# Side-chain preferences at a minibinder interface with a TusA family protein

The target is a sulfurtransferase of the TusA family from Actinomycetota. Its binding site is a largely helical surface on which nonpolar side chains lie among charged ones. All structures and binding outcomes described here are computed rather than measured.

Target sequence: MDEKKCNCPFCDDETKENLSGICNPCSNELVAKYDKVLDCTGLCCPAPVFEIRKKIDEMKAGEVLLMMADDPASEEDIKAWAERTGNKLLSVNKDKDIFSFLIKKS

Starting minibinder, 65 residues: SRFRSITAAMLRRVILDPESERDFRDFRRYLEDEFGPGVVERMFRRLGDSREAMFRELVRLLGLQ

The predicted pose of the binder on its target:
């Protein structure tokens, strides 16, 4: 049985490999593939960046983290952190004021 | 974690000598190396209006109470 793969032109190959079904630009519903989970809902800046920094130390290269946060500053902070550290931000979704980030440890 | 341990040690230095501008600048630079200057600026702005308030919140956030 073949699994349907995202063919969205807005996702790069790594993003497509870690999502099943419909990716973020095509739909509000994604089935994310991830190795670790970090729930930062209820935390305010700077707590989410401290938490992801600690969590990444627990991960192996190539593993994917699903991180959730509801502080509006987290989108900018996590994007900046991923770019600075070289970790790959695969996707960002927002649903009912909760951000979900997929981040691949490089 | 090593991040938590190193950050706690540097934070302790600035708490024990709050008039040391060198210790504060070393702490800020350490955080900027970890997170980038923009994130650190927002971090400091949101933690408090004084160094004492900022350090107290950092102690709480790092679980050093």
């Amino acid at each position: 049985m073949d699994e349907k793969k995202c063919n969205c032109p807005f996702c790069d190959d790594e993003t497509k490999e870690n999502l099943s079904g419909i990716c973020n630009p095509c739909s509000n519903e994604l089935v994310a593939k991830y190795d670790k989970v970090l729930d930062c809902t209820g935390l305010c800046c700077p707590a989410p960046v401290f938490e992801i920094r600690k969590k990444i130390d627990e991960m192996k290269a190539g593993e994917v983290l699903l991180m959730m946060a509801d502080d509006p500053a987290s989108e900018e902070d996590i994007k900046a952190w991923a770019e600075r550290t070289g970790n790959k931000l695969l996707s960002v979704n927002k649903d009912k004021d909760i951000f979900s980030f997929l981040i691949k440890k490089s | 974690s090593r991040f938590r341990s190193i950050t706690a040690a540097m934070l302790r230095r600035v708490i024990l000598d709050p008039e040391s501008e060198r210790d504060f600048r070393d702490f800020r630079r350490y955080l900027e190396d970890e997170f980038g200057p923009g994130v650190v600026e927002r971090m400091f702005r949101r933690l408090g209006d004084s160094r004492e308030a900022m350090f107290r919140e950092l102690v709480r956030l790092l679980g050093l109470q």

On the target, Pro46, Ala47, Val49, Phe50 and Trp81 supply nonpolar surface, while Arg53, Lys54, Asp57, Asp77 and Arg84 supply charge. Every mutation is made in the binder and compared with the current lead, initially the starting design.

## Around the target's Pro46 and Phe50

Round 1 introduces Met43→Phe in helix 3 and Leu61→Phe in helix 4, a large predicted loss for binding. Both original residues rest against the target's Pro46 and Phe50. The variant cannot be placed reliably, perhaps because the rigid rings crowd this shared surface.

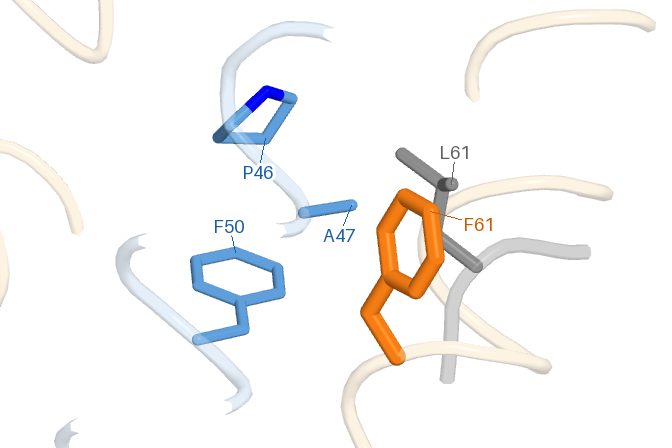
Leu61→Phe beside the target's Pro46, Ala47 and Phe50, with the old side chain in gray, the new in orange and target residues in blue. Dashes in these pictures mark polar contacts in a single prediction; the text goes by what most predictions agree on, which may be fewer bonds.

With Arg42→Leu and Met43→Lys in round 2, predicted binding falls steeply. Leucine cannot replace the salt bridges of Arg42 to the target's Glu76 and Asp77, and lysine brings charge to a nonpolar contact. Either could explain why no dependable complex emerges.

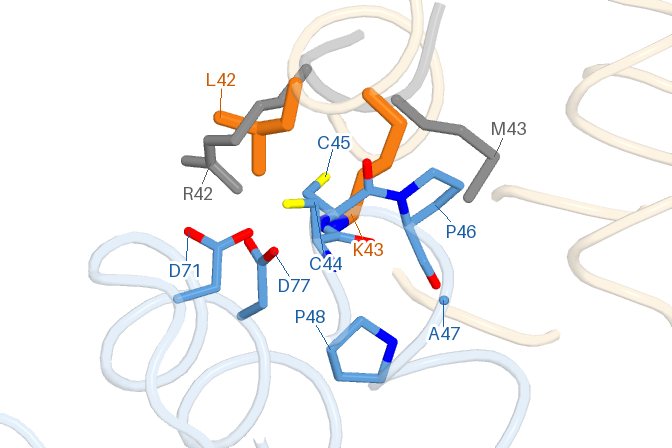
Arg42→Leu and Met43→Lys, laid onto the earlier pose, near the target's Pro46, Asp71 and Asp77.

Carrying Gly36→Glu and Leu61→Val, the round 3 design is expected to bind far more weakly than the current lead. Gly36, in a loop, only grazes the target's Arg84, whereas Leu61 covers its Pro46, Ala47 and Phe50. The new placement is uncertain; reduced loop flexibility or valine's shorter reach may be responsible.

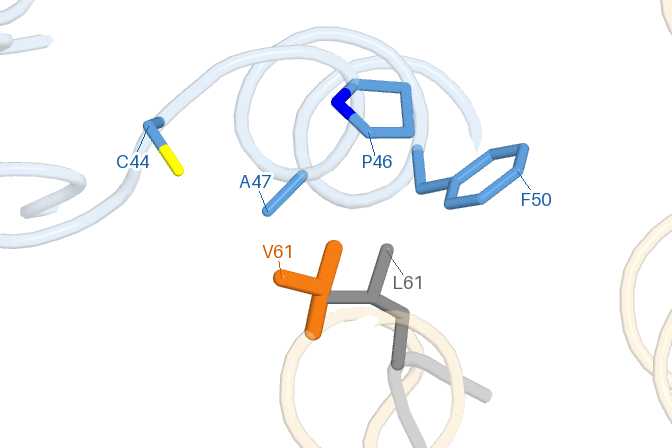
Leu61→Val near the target's Pro46, Ala47 and Phe50.

In round 4, Leu58→Val in helix 4 is a predicted gain and becomes the current lead. Valine still touches the target's Phe50, and its smaller size may let the binder settle differently. Binder Val39 reaches the target's Pro46, and Glu34 gains a backbone hydrogen bond to the target's Trp81, although Phe3 leaves the target's Phe50 and Lys54.

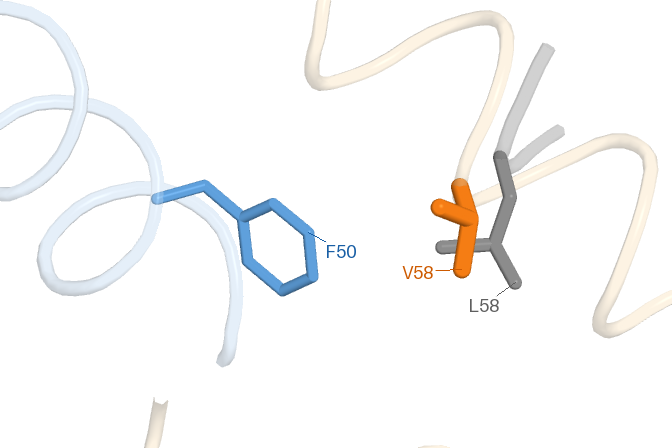
Leu58→Val against the target's Phe50, with the old binder laid onto the new pose.

Round 5 makes Leu61→Thr alone, and computed binding drops sharply. Leucine now lies against the target's Ala47 and Phe50, with a backbone hydrogen bond to its Lys54. Threonine, shorter, polar and less suited to a helix, yields no trustworthy pose, suggesting that leucine's fit matters here.

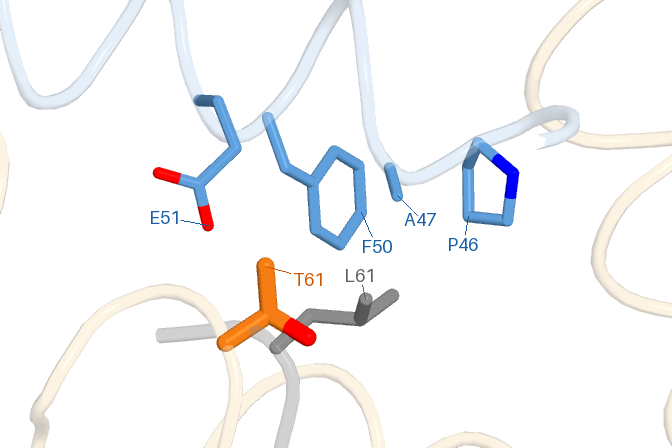
Leu61→Thr near the target's Pro46, Ala47 and Phe50.

## The nonpolar patch from Pro46 to Arg53

With Phe35→Tyr and Leu61→Lys, the round 6 binder is predicted to be much weaker. Phe35, in helix 2, sits against the target's Val49, Phe50 and Arg53. The mutations bring a hydroxyl and a charge to largely nonpolar contacts, and either may explain the unresolved placement.

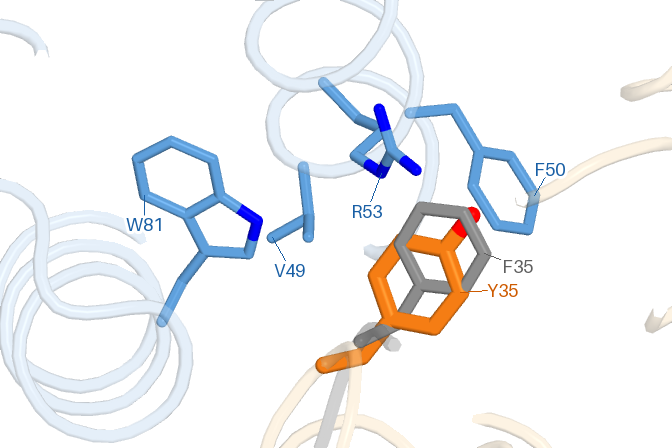
Phe35→Tyr among the target's Val49, Phe50, Arg53 and Trp81.

Round 7 tests Met43→Phe by itself, a large loss in modelled binding. Methionine touches the target's Pro46 and Phe50, but the ring keeps only Pro46. The hydrogen bonds from binder Glu34 to target Trp81 and from binder Arg46 to the backbone of target Cys45 also disappear, suggesting poor accommodation in this setting.

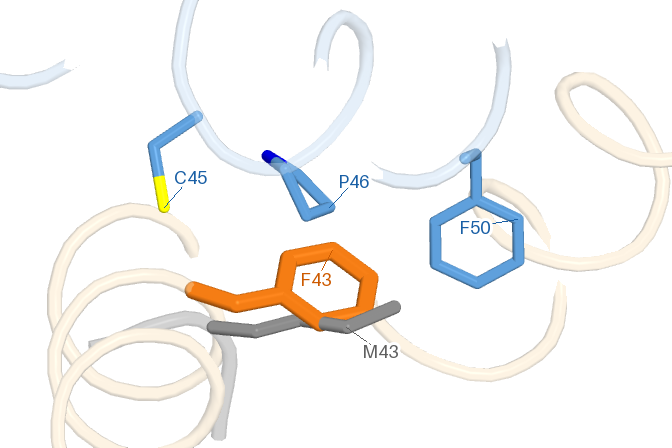
Met43→Phe beside the target's Cys45, Pro46 and Phe50.

When round 8 combines Ser5→Asp, Phe35→Leu and Met43→Phe, predicted binding rises, and all three pass into the current lead. Leu35 retains the target's Val49, Phe50 and Arg53, Phe43 touches its Pro46, and Asp5 has no steady contact. Binder Phe3 regains the target's Phe50 and Lys54. Since Phe43 alone is unfavorable, its value evidently depends on context. The smaller Leu35 may make room for it, though a contribution from Asp5 cannot be excluded.

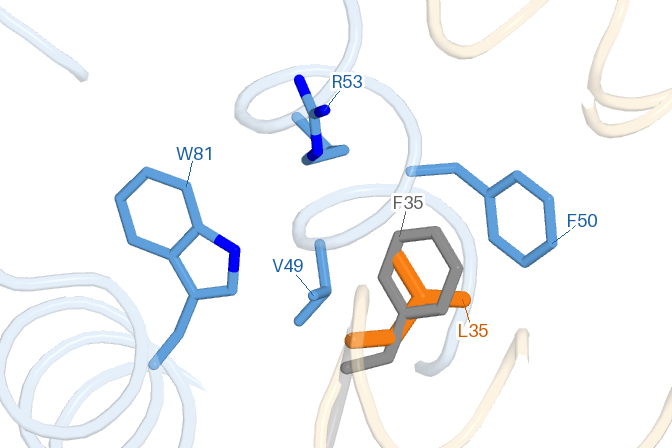
Phe35→Leu among the target's Val49, Phe50, Arg53 and Trp81.

## Around the target's Arg53 and Asp57

Bearing Glu34→Arg, the round 9 design is expected to bind far less well. The glutamate, in helix 2, forms a salt bridge with the target's Arg53. Reversing its charge probably turns attraction into repulsion, and no reliable complex is found.

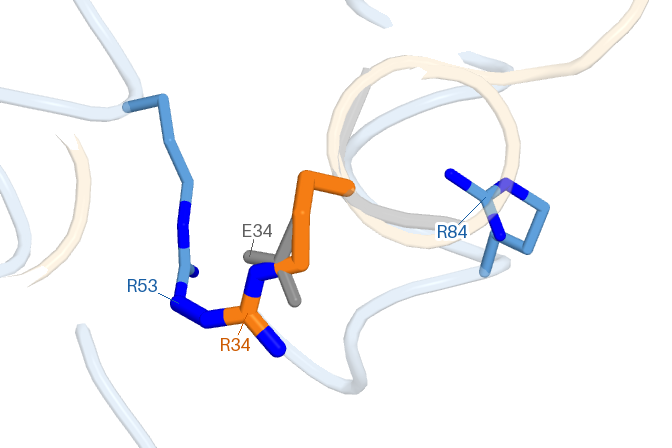
Glu34→Arg near the target's Arg53 and Arg84.

In round 10, Phe3→Glu in helix 1 is a heavy predicted loss. The ring lies against the target's Phe50, Arg53 and Lys54, with a backbone hydrogen bond to its Asp57. Glutamate gives no dependable pose despite the basic neighbors, suggesting that nonpolar coverage matters more here than complementary charge.

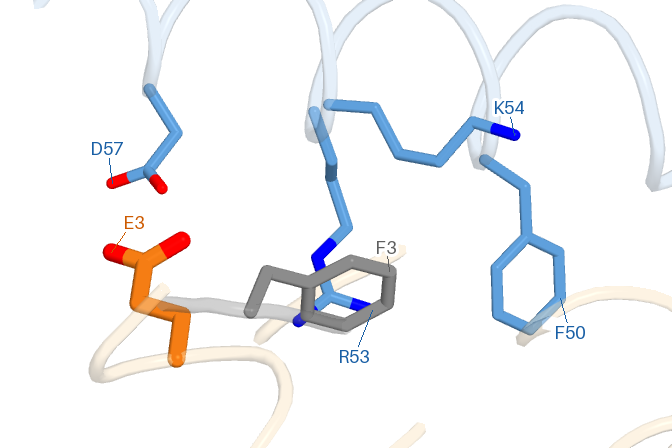
Phe3→Glu beside the target's Phe50, Arg53, Lys54 and Asp57.

## The target's Phe50 and the binder's supporting helices

With Leu35→Ile, Leu61→Ile and Leu62→Tyr in round 11, computed binding declines steeply. All three leucines contact the target's Phe50, and the variant's position is uncertain. Isoleucine branches nearer the backbone and tyrosine is bulkier, so shape may matter as well as hydrophobicity.

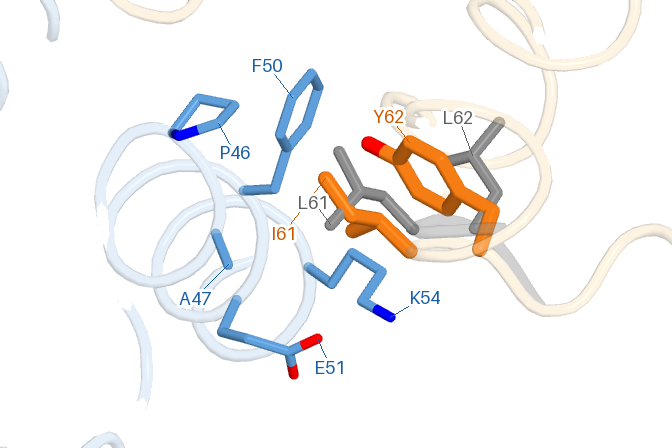
Leu61→Ile and Leu62→Tyr near the target's Ala47, Phe50 and Lys54.

Carrying Met10→Leu in helix 1 and Phe55→Tyr in helix 4, the round 12 design is predicted to bind more strongly and becomes the current lead. Neither position steadily touches the target, before or after. Yet binder Ser1, Glu34 and Phe43 gain packing against the target's Asp57, Arg53 and Phe50, respectively. One or both mutations may act indirectly, by adjusting the helices.

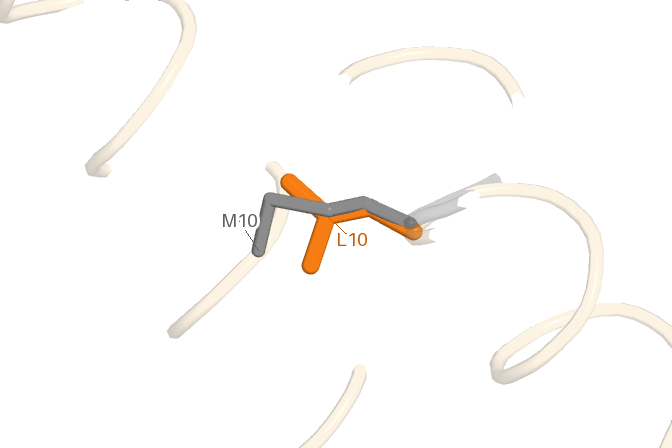
Met10→Leu, with no target residue close enough to be drawn.

Round 13 pairs Asp33→Leu with Leu61→Ala, a large loss in predicted binding. Asp33 only brushes the target's Arg84, while alanine removes most of the side chain covering the target's Ala47 and Phe50. That truncation is the likelier, though unproven, reason the binder cannot be placed reliably.

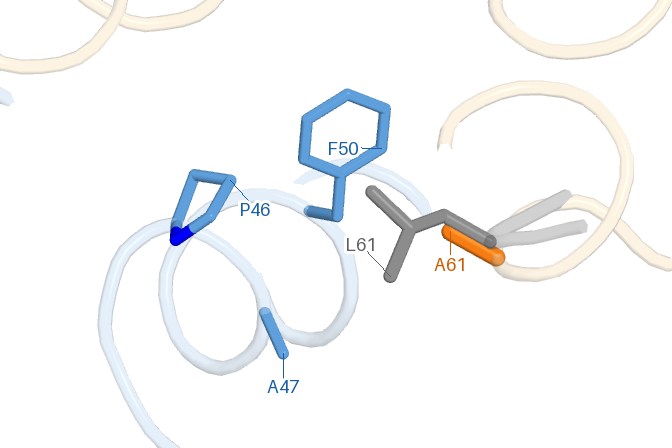
Leu61→Ala near the target's Pro46, Ala47 and Phe50.

Under Ser1→Ala and Leu61→Gln in round 14, modelled binding drops sharply. Alanine loses serine's hydrogen bond to the target's Asp57 and scarcely reaches that residue. Glutamine preserves leucine's contacts but sets a polar amide against the target's Ala47 and Phe50. Either change could be costly.

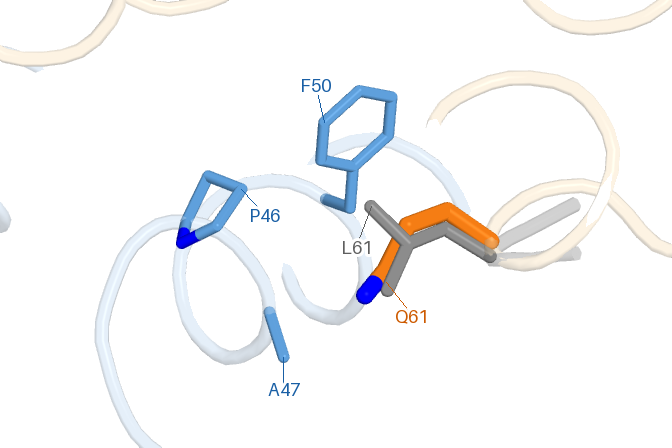
Leu61→Gln against the target's Pro46, Ala47 and Phe50.

With Glu34→Ala and Leu61→Met, the round 15 binder is expected to be far weaker. Ala34 still touches the target's Arg53 but cannot form the salt bridge. Met61 keeps the target's Phe50 while exchanging Ala47 for Pro46. The missing charge pair is a plausible cause, consistent with round 9, but methionine may share responsibility.

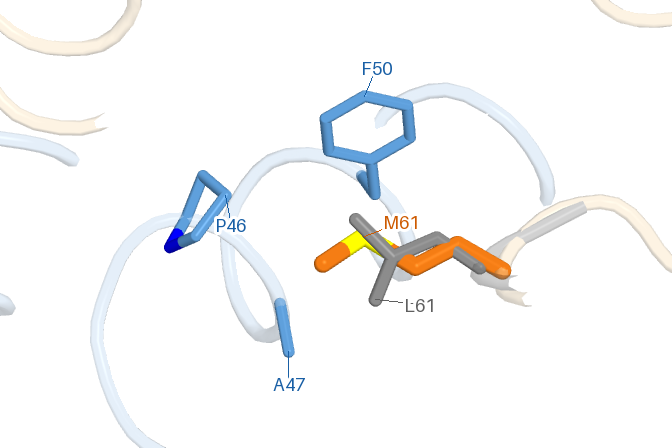
Leu61→Met beside the target's Pro46, Ala47 and Phe50.

Round 16 combines Phe3→Gln, Asp33→Gln and Leu61→Met, another large predicted loss. No credible pose remains. Asp33 is peripheral, but Phe3 and Leu61 both cover the target's Phe50, and losing the ring may hurt as it appears to in round 10.

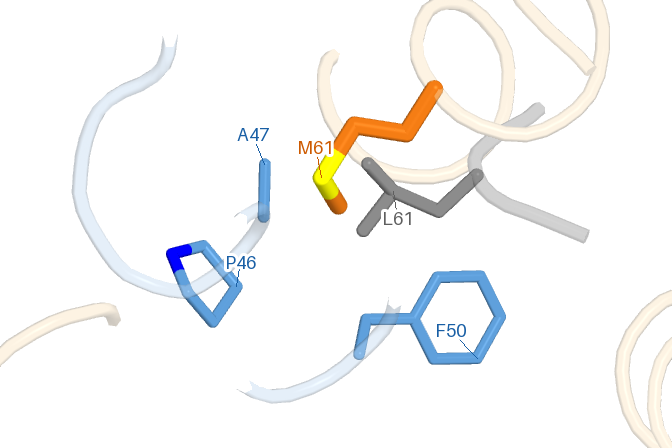
Leu61→Met near the target's Pro46, Ala47 and Phe50.

## The rim at the target's Arg84 and Arg53

With Arg2→Pro, Leu35→Val and Gly36→His in round 17, predicted binding goes down. Pro2 touches the target's Asp57 without the former backbone hydrogen bond, and His36 reaches its Ala80 and Arg84. Val35 keeps the target's Val49 but loses Phe50 and Arg53, while binder Phe43 also leaves Phe50. New contacts, including binder Leu31 on that ring, apparently do not compensate.

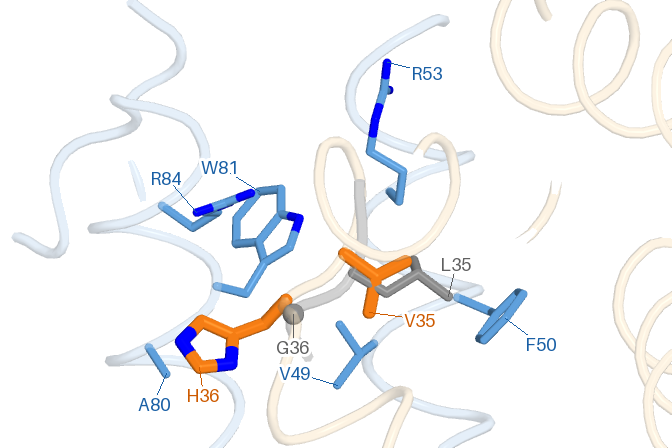
Leu35→Val and Gly36→His near the target's Val49, Phe50, Ala80 and Arg84.

Carrying Glu52→Arg in helix 4, the round 18 binder is predicted to be weaker than the current lead. Neither side chain steadily contacts the target. Binder Arg2 now approaches the target's Arg53, so repulsion may contribute, but the contacts do not explain how this arises.

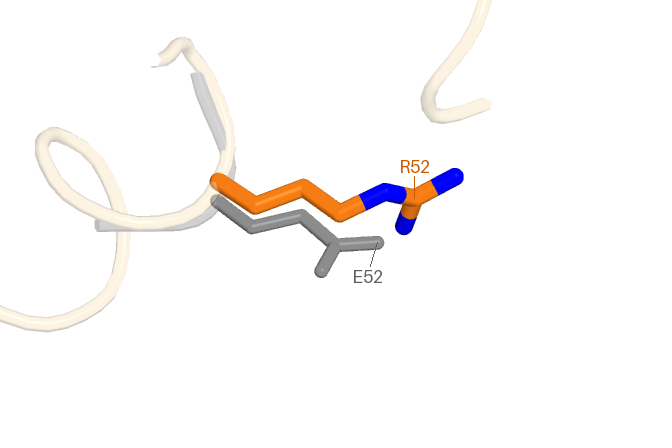
Glu52→Arg, with no target residue close enough to be drawn.

## What the predictions favor

The best design comes from round 12 and carries Ser5→Asp, Met10→Leu, Phe35→Leu, Met43→Phe, Phe55→Tyr and Leu58→Val. Its interface is modelled with confidence, and its predicted binding far exceeds that of the starting design.

Final sequence: SRFRDITAALLRRVILDPESERDFRDFRRYLEDELGPGVVERFFRRLGDSREAMYREVVRLLGLQ

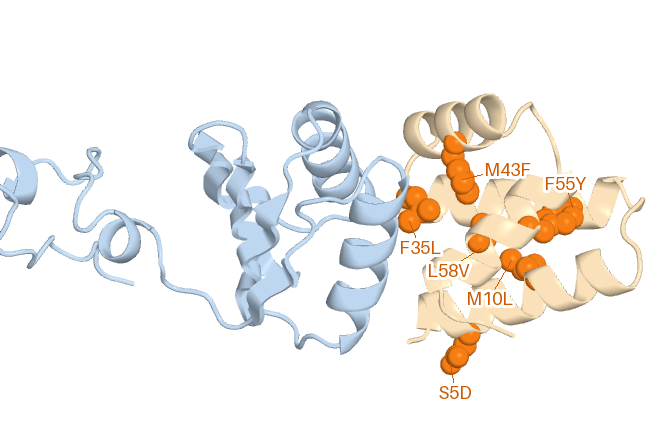
The final complex, with the target in pale blue, the binder in pale orange and side chains that differ from the start as orange spheres.

The predictions favor a closely fitted nonpolar surface around the target's Phe50, supplied by an aromatic ring at binder position 3, leucines at 35, 61 and 62, and the smaller valine at 58. Phenylalanine at 43 is favored only in designs that also carry Leu35 and Asp5. Every variant replacing Leu61 has far weaker predicted binding, although only threonine is tested alone.

At the rim, the models favor an acidic residue at binder position 34 facing the target's Arg53. They also retain Arg42 against the target's Asp77 and Ser1 against its Asp57, though neither is tested separately. The changes to avoid are polar or charged groups on the nonpolar patch, added bulk without room for it, shortened side chains that surrender contact with the target's Phe50, and positive charge at binder positions 34 and 52.